# Side-chain replacements in a nanobody directed at a Streptomyces cupin

A tryptophan at the very end of the target chain marked the binding site, alongside methionines and several charged residues. The target was a cupin domain-containing protein from Streptomyces, and the binder was a nanobody (VHH) of 121 residues. All structures and effects on binding were computed, not measured.

Target sequence: MTAVDLFSSMIRLGPDGDARAEERRMSPDLDGWTVVTLHVDSDADAHPESWECHTDGEEVMCVLTGAVRVHFRGETDPRDPDGELAARLGPGTACVVPRGRWHRITVEEPSDIMAFARIAGTRMERRTGW

Starting nanobody: QVQLQESGGGLVQAGGSLRLSCTTSGFTFDPLLSSWFRQAPGEEREFVGAIRAWDGSTDYADSVKGRFTISRDNAKNTFYLQMNSLKTEDTAVYYCARLVATSSRLLKTVWGQGTQVTVSS

Co-folded model of the target and the binder:
């Protein structure tokens, strides 16, 4: 067993209870749950031009350091670039993003975020004004 | 590093057609979103259209709907903007952008350098 750097690796969680560290990658072929850790200094590091959702499962988003806000795309006006504030997350807090719910984050302080998601079902859409 | 390169720009008469290409090089996984933007002198950059990775569906600005079409060739890491029935107000620098994975970040939008399209009357 070798310790891994979570900012350059990811952990794949298999259906039979196996877990393995791998080099970080994003691919539509990544079945199953993946643990991904990101460092973000500002909104620019959090793809501010787009909304994101996961169709294969919910997403657990944990803040290890820093502070971020989670925003949902508005139901009545999906072209509103600001959306609706859903949560503020600081160290030691988490939220569960519902399956298929369009969301984005904004960065209040430089942050380390750990996410648990099924990456293969990830979809992105342009945020209006970008 | 991931790089985008546009090609196919140039001078064309009003009513004519052009096809722009955007080719991705460098290490990347399949892009999640591929887009075209344009910027005329003295104006802000304007969204033109996009194609989504998961189903190939497209979205267009109202000003180009019915005249412009986006398509892709994943085997060549290339996507296209077919511009028909061109008007002088379509004159701009056209930029491609793709949301891709890079070695230092999970997802980032990468921009091309731009290609000039000039529509003369």
């Amino acid at each position: 067993m070798t310790a891994v750097d979570l900012f350059s690796s990811m952990i794949r969680l298999g259906p039979d209870g196996d877990a393995r560290a791998e080099e970080r990658r994003m691919s539509p072929d990544l079945d199953g749950w993946t643990v991904v850790t990101l460092h973000v200094d500002s909104d620019a590091d959090a793809h501010p031009e787009s909304w994101e959702c996961h169709t294969d499962g919910e997403e657990v988003m944990c803040v290890l350091t820093g502070a971020v806000r989670v925003h949902f795309r508005g139901e009545t006006d999906p072209r509103d670039p600001d959306g609706e504030l859903a949560a503020r997350l600081g160290p030691g807090t988490a939220c569960v993003v519902p399956r298929g719910r369009w969301h984005r984050i904004t960065v209040e302080e430089p942050s380390d975020i750990m996410a648990f998601a099924r990456i293969a079902g990830t979809r992105m859409e342009r945020r209006t004004g970008w | 590093q991931v790089q985008l390169q546009e090609s196919g720009g140039g001078l064309v008469q009003a009513g004519g057609s052009l096809r722009l290409s955007c080719t991705t090089s460098g290490f990347t996984f399949d892009p999640l979103l591929s887009s075209w933007f344009r910027q005329a002198p003295g104006e802000e950059r304007e969204f033109v259209g996009a194609i989504r990775a998961w189903d190939g569906s497209t979205d267009y600005a109202d000003s180009v709907k019915g005249r412009f079409t986006i398509s892709r060739d994943n085997a060549k890491n290339t996507f296209y903007l077919q511009m028909n029935s061109l008007k002088t107000e379509d004159t701009a620098v056209y930029y491609c952008a793709r949301l891709v994975a890079t070695s230092s970040r999970l997802l980032k939008t990468v921009w091309g350098q731009g290609t000039q399209v000039t529509v003369s009357s």

Residues were numbered sequentially along each chain, without an antibody scheme. Each design was built on, and compared with, the best one so far, called the parent.

## S57D and T109L

The pair S57D and T109L was predicted to improve binding and became the parent. In CDR3, Leu109 gave up threonine's hydrogen bond to target Glu49 but still lay against that residue. Position 57 in CDR2 made no steady contact in either form, and binder Trp54 lost touch with target Glu125. These contacts did not explain the gain.

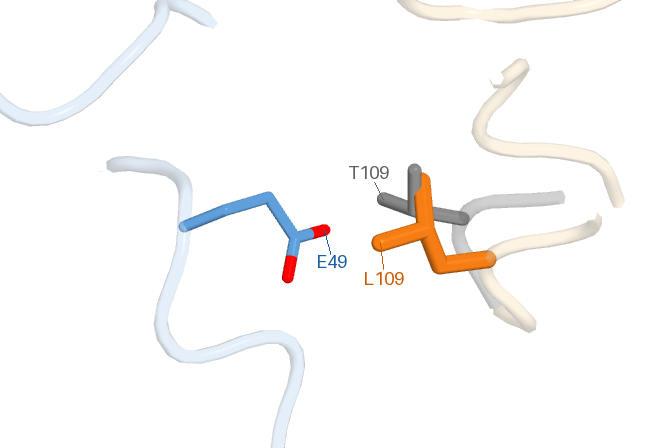
T109L beside target Glu49, with the old side chain in gray, the new one in orange and the target in blue. Only one of the repeated predictions is pictured each time, with dashes for its possible hydrogen bonds; some don't hold up in repeat predictions, and the text doesn't count them.

## W54F

With W54F in CDR2, the modelled interaction became much weaker, and the parent was retained. Trp54 had rested against target Arg123, whereas the variant could not be placed reliably. In this parent, the larger ring may have been needed to hold that contact.

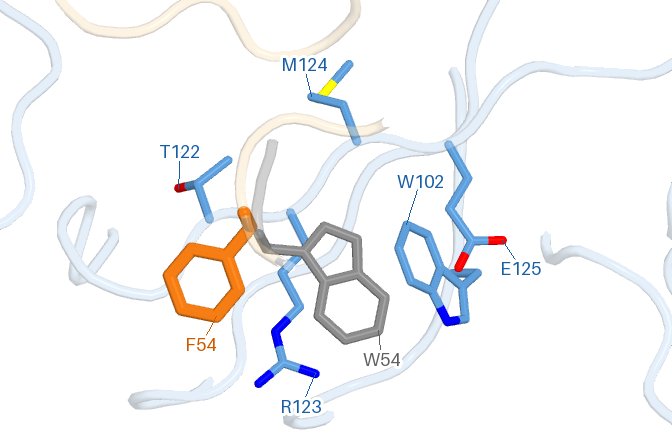
W54F laid onto the parent's pose, near target Thr122, Arg123, Met124 and Glu125.

## R52Q

R52Q in CDR2 came out ahead in the prediction and was carried forward. Arg52 had formed a salt bridge with target Glu125; Gln52 instead lay against target Arg123 and hydrogen-bonded to the backbone of target Met124. A neutral amide probably suited a place beside arginine better than another positive charge. In CDR1, Leu32 gained target Thr122, and Leu33 exchanged target Arg126 for Met124 and Glu125, while binder Trp54 left target Arg123.

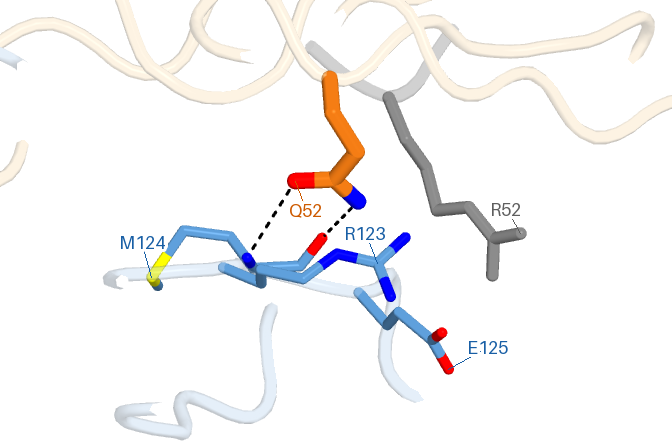
R52Q with target Arg123, Met124 and Glu125.

## F29G, Q52N, R105L and L106G

Combining F29G, Q52N, R105L and L106G gave a large predicted loss, and none was kept. Gly29 in CDR1 lost phenylalanine's contacts with target Arg25 and Met26, and the shorter Asn52 lost the backbone hydrogen bond. In CDR3, position 105 left target Val36, and Gly106 gave up leucine's packing against target Leu38 and Asp45. Any of these could have contributed.

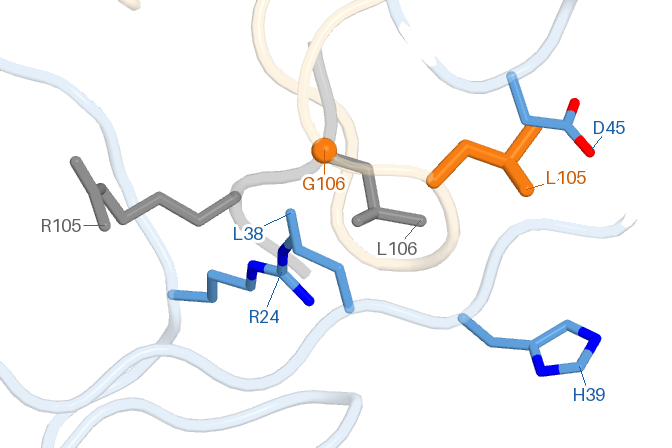
R105L and L106G, with the parent laid onto the new pose, near target Arg24, Leu38, His39 and Asp45.

## F29I, W54F, R105L and L107Y

Together, F29I, W54F, R105L and L107Y made the modelled interaction much stronger, and this design became the parent. Where Arg105 had touched only target Val36, Leu105 also covered target Arg24, Arg25 and Met26. Tyr107 in CDR3 kept leucine's contacts with target His47 and Met124 and added a hydrogen bond to target Glu52. Phe54 occupied the pocket that Trp54 by then filled, lined by target Met26, Ser27, Pro28, Ile119, Ala120 and Thr122.

Ile29 lost steady contact, while binder Leu33, Ala97 and Leu99 all gained the target's terminal Trp130. Removing a positive charge near the target's arginines may have helped, but this design alone could not apportion the credit.

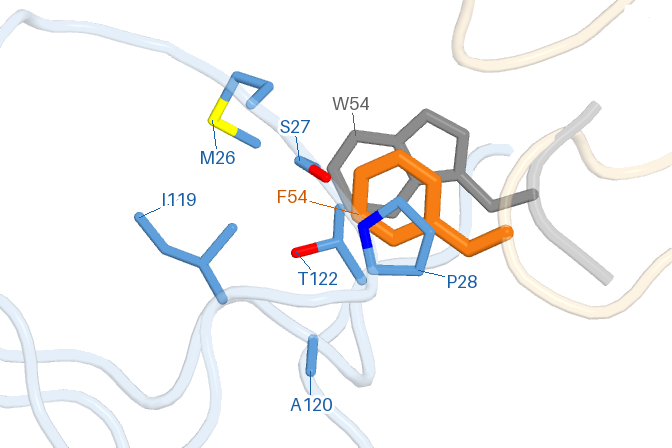
W54F among target Met26, Ser27, Pro28, Ile119, Ala120 and Thr122.

## L99R, A101F, S104I and L105D

The CDR3 replacements L99R, A101F, S104I and L105D were predicted to impair binding severely and were dropped. No dependable complex emerged. In the parent, Leu99 had touched target Met124 and Trp130, Ala101 and Leu105 had met target Met26, and the Ser104 backbone had bonded to target Arg24. Charge and extra bulk probably fitted these largely nonpolar contacts poorly.

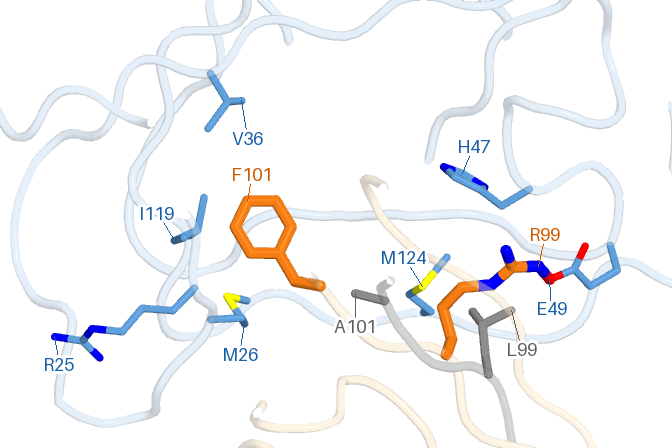
L99R and A101F near target Arg25, Met26, His47 and Met124.

## Q52N and Y107L

The design carrying Q52N and Y107L fell far behind in the prediction, leaving the parent in place. Its position on the target was uncertain. The replacements shortened the amide that had reached the backbone of target Met124 and removed the hydroxyl that had reached target Glu52, and this comparison could not separate the effects.

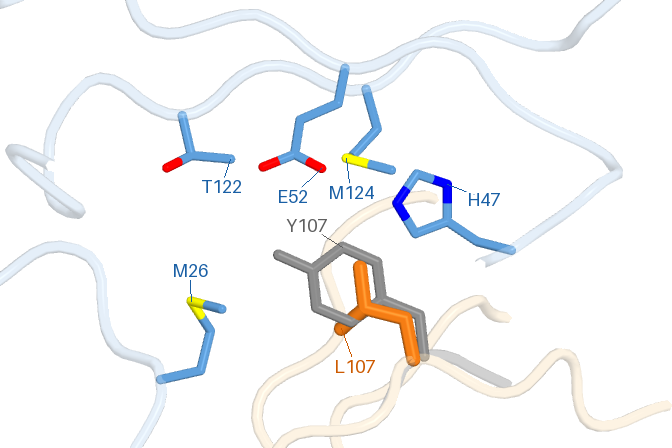
Y107L with target Met26, His47, Glu52 and Met124.

## D30S, L33I, Q52N and Y107A

A large predicted loss followed D30S, L33I, Q52N and Y107A, which were discarded. Besides the hydrogen bonds from binder positions 52 and 107, the set put CDR1 contacts at risk: Asp30 had bonded to the backbone of target Met26, and Leu33 had spanned target Met124 and Trp130. The model was too uncertain to show which survived.

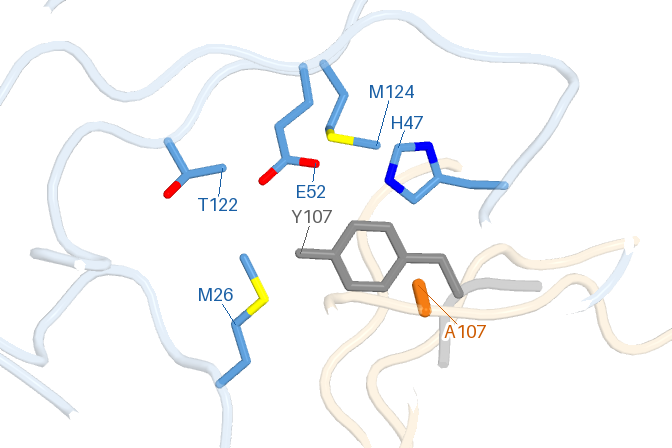
Y107A near target Met26, His47, Glu52 and Met124.

## F54W

Restoring tryptophan through F54W greatly weakened the modelled interaction, so Phe54 stayed. Both rings touched the same pocket residues, and binder Leu106 and Tyr107 even gained target Leu38 and Met26, respectively, so the contacts offered no explanation. Since W54F alone had fared badly earlier, the preferred ring apparently depended on the rest of the binder and how it seated CDR2.

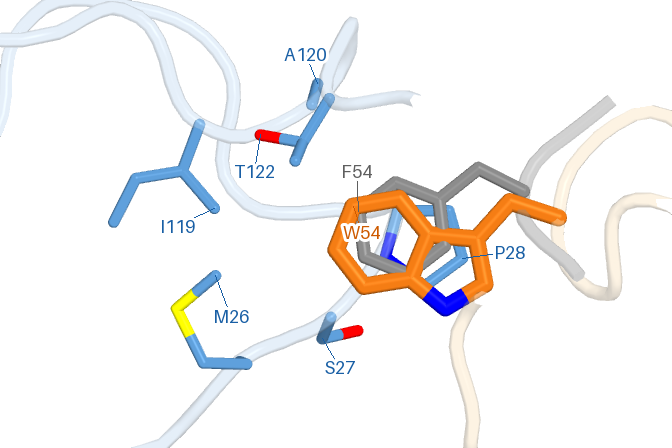
F54W among target Met26, Ser27, Pro28, Ile119, Ala120 and Thr122.

## L32V, S35G, D55Y and L109I

The set L32V, S35G, D55Y and L109I came out far behind in the prediction and was not kept. Val32 no longer reached target Met26, and Gly35 lost a marginal contact with target Trp130. Tyr55 lay against target Gly121 and Arg123 but gave up aspartate's salt bridge to the latter. Ile109 preserved leucine's contacts, whereas binder Leu105 lost target Arg24, Arg25 and Val36. The lost charge pair and looser packing were both plausible causes.

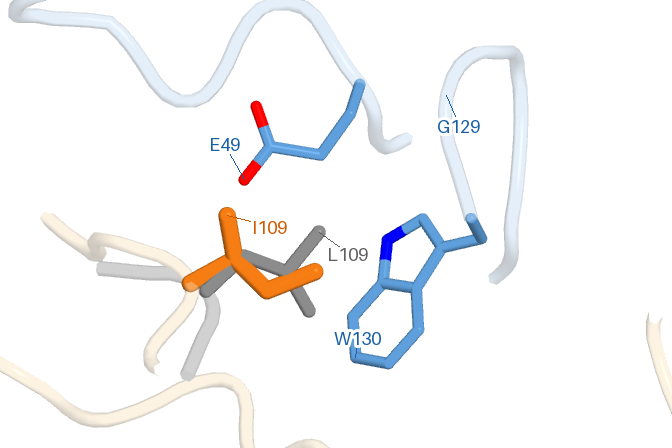
L109I with target Glu49, Gly129 and Trp130.

## A97M and L109Q

Predicted binding fell sharply with A97M and L109Q, and the parent stood. Ala97 and Leu109 had both bordered target Trp130, and the variant found no reliable placement. Methionine may have crowded the indole ring, or glutamine may have made its surroundings too polar.

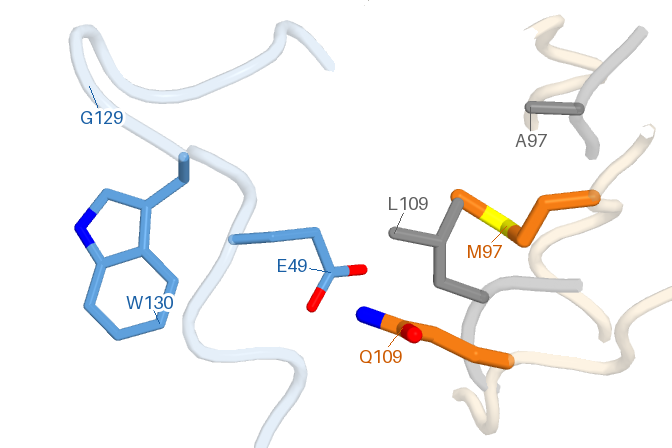
L109Q and A97M near target Glu49, Gly129 and Trp130.

## Q52Y, F54W, Y107L and L109D

Introducing Q52Y, F54W, Y107L and L109D caused a large predicted loss, and the design was set aside. Tyr52 bonded to the target backbone at Thr122 instead of Met124, Trp54 kept the pocket contacts, and Leu107 lost the bond to target Glu52. Asp109 gained a salt bridge with target Arg126 but sat near the like charge of target Glu49. Binder positions 33, 37 and 109 all lost target Trp130, suggesting that its nonpolar enclosure had opened.

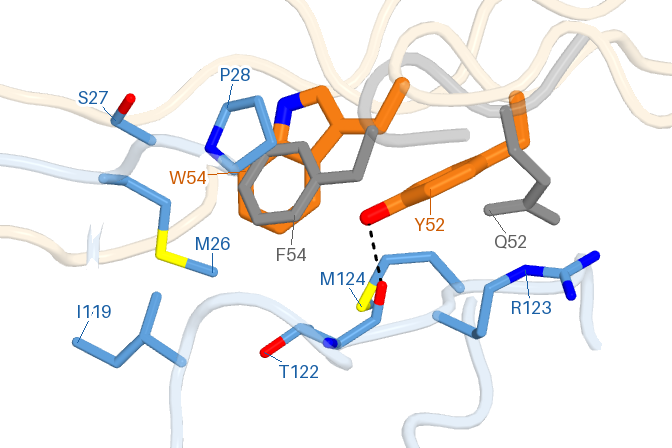
F54W and Q52Y near target Met26, Pro28, Thr122, Arg123 and Met124.

## Y107L

On its own, Y107L left predicted binding about the same, and the parent kept Tyr107. Leucine still touched target His47 and Met124, so the hydrogen bond to target Glu52 appeared dispensable. This pointed to Q52N as the likely cause of the loss when the two were paired.

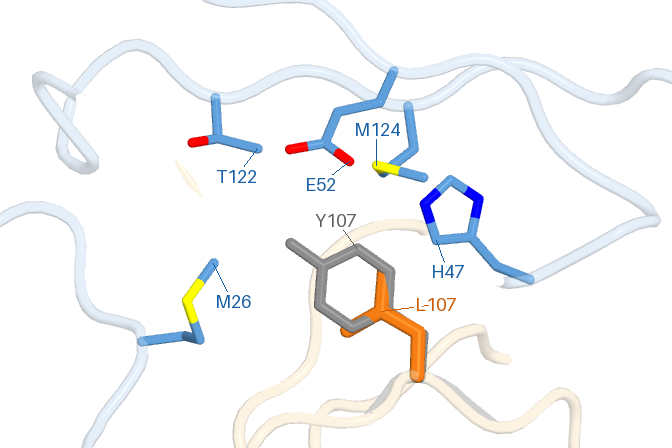
Y107L beside target Met26, His47, Glu52, Thr122 and Met124.

## L99I and Y107D

Pairing L99I with Y107D was predicted to impair binding greatly, and neither was adopted. Asp107 lost target Met124 and brought a negative charge close to target Glu52. Ile99 kept target Met124 but lost Trp130, as did binder Leu33, and binder Ala97 also left that ring. Repulsion, poorer packing or both could have been responsible.

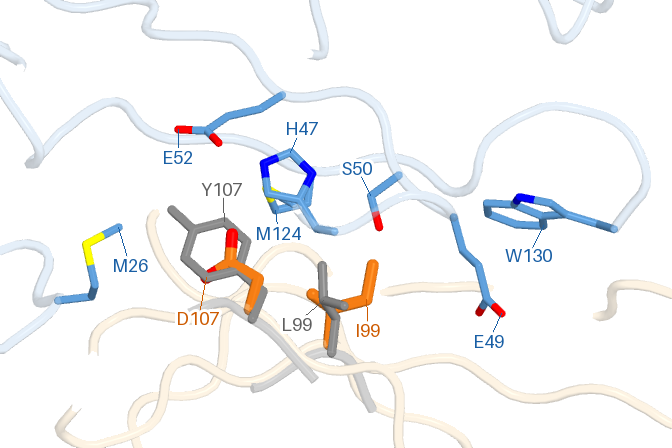
Y107D and L99I with target His47, Glu49, Glu52, Met124 and Trp130.

## Q52N, L106G, Y107V and L109T

The modelled interaction was much weaker with Q52N, L106G, Y107V and L109T, so the parent was unchanged. No trustworthy arrangement was obtained. Each replacement shrank a contacting side chain, which probably withdrew support from target Met124, Asp45, His47 and Trp130.

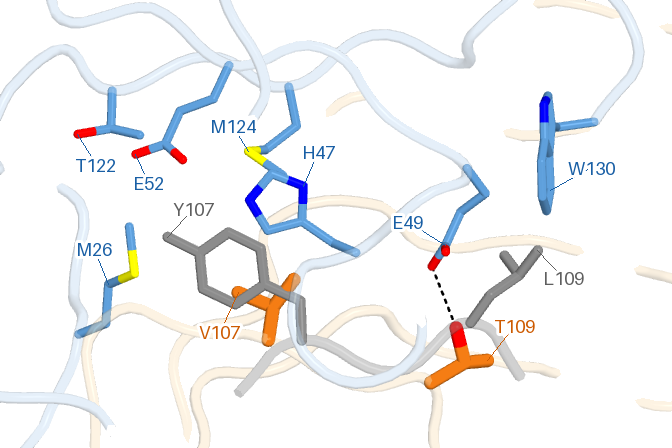
Y107V and L109T near target His47, Glu49, Glu52, Met124 and Trp130.

## F29I, R52Q, W54F, S57D, R105L, L107Y and T109L

The best design overall carried F29I, R52Q, W54F, S57D, R105L, L107Y and T109L. It came out far ahead of the starting nanobody in the prediction, with a confidently modelled interface.

Final sequence: QVQLQESGGGLVQAGGSLRLSCTTSGFTIDPLLSSWFRQAPGEEREFVGAIQAFDGDTDYADSVKGRFTISRDNAKNTFYLQMNSLKTEDTAVYYCARLVATSSLLYKLVWGQGTQVTVSS

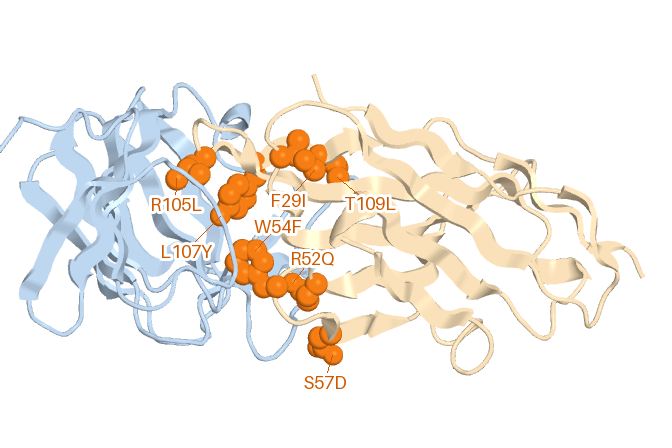
The final complex, with the target in pale blue, the binder in pale orange and side chains differing from the start as orange spheres.

## What the predictions favored

The predictions favored nonpolar packing around target Trp130, Met124 and Met26. Binder Leu33, Phe37, Ala97, Leu99, Leu109 and Trp111 enclosed the tryptophan, while binder Leu32, Ala101 and Leu105 covered Met26. Binder position 52 did best with glutamine, apparently long enough to reach the target backbone. Position 54 preferred phenylalanine, though only in the later background, and position 107 accepted tyrosine or leucine. Binder Asp30 and Asp55 supplied polar contacts that were never tested alone.

The clearest replacements to avoid in the final binder were Q52N and F54W. Designs with charges at binder positions 99, 105, 107 or 109, more bulk at 97 or 101, or glycine at 106 were also disfavored, although that evidence came only from combined replacements.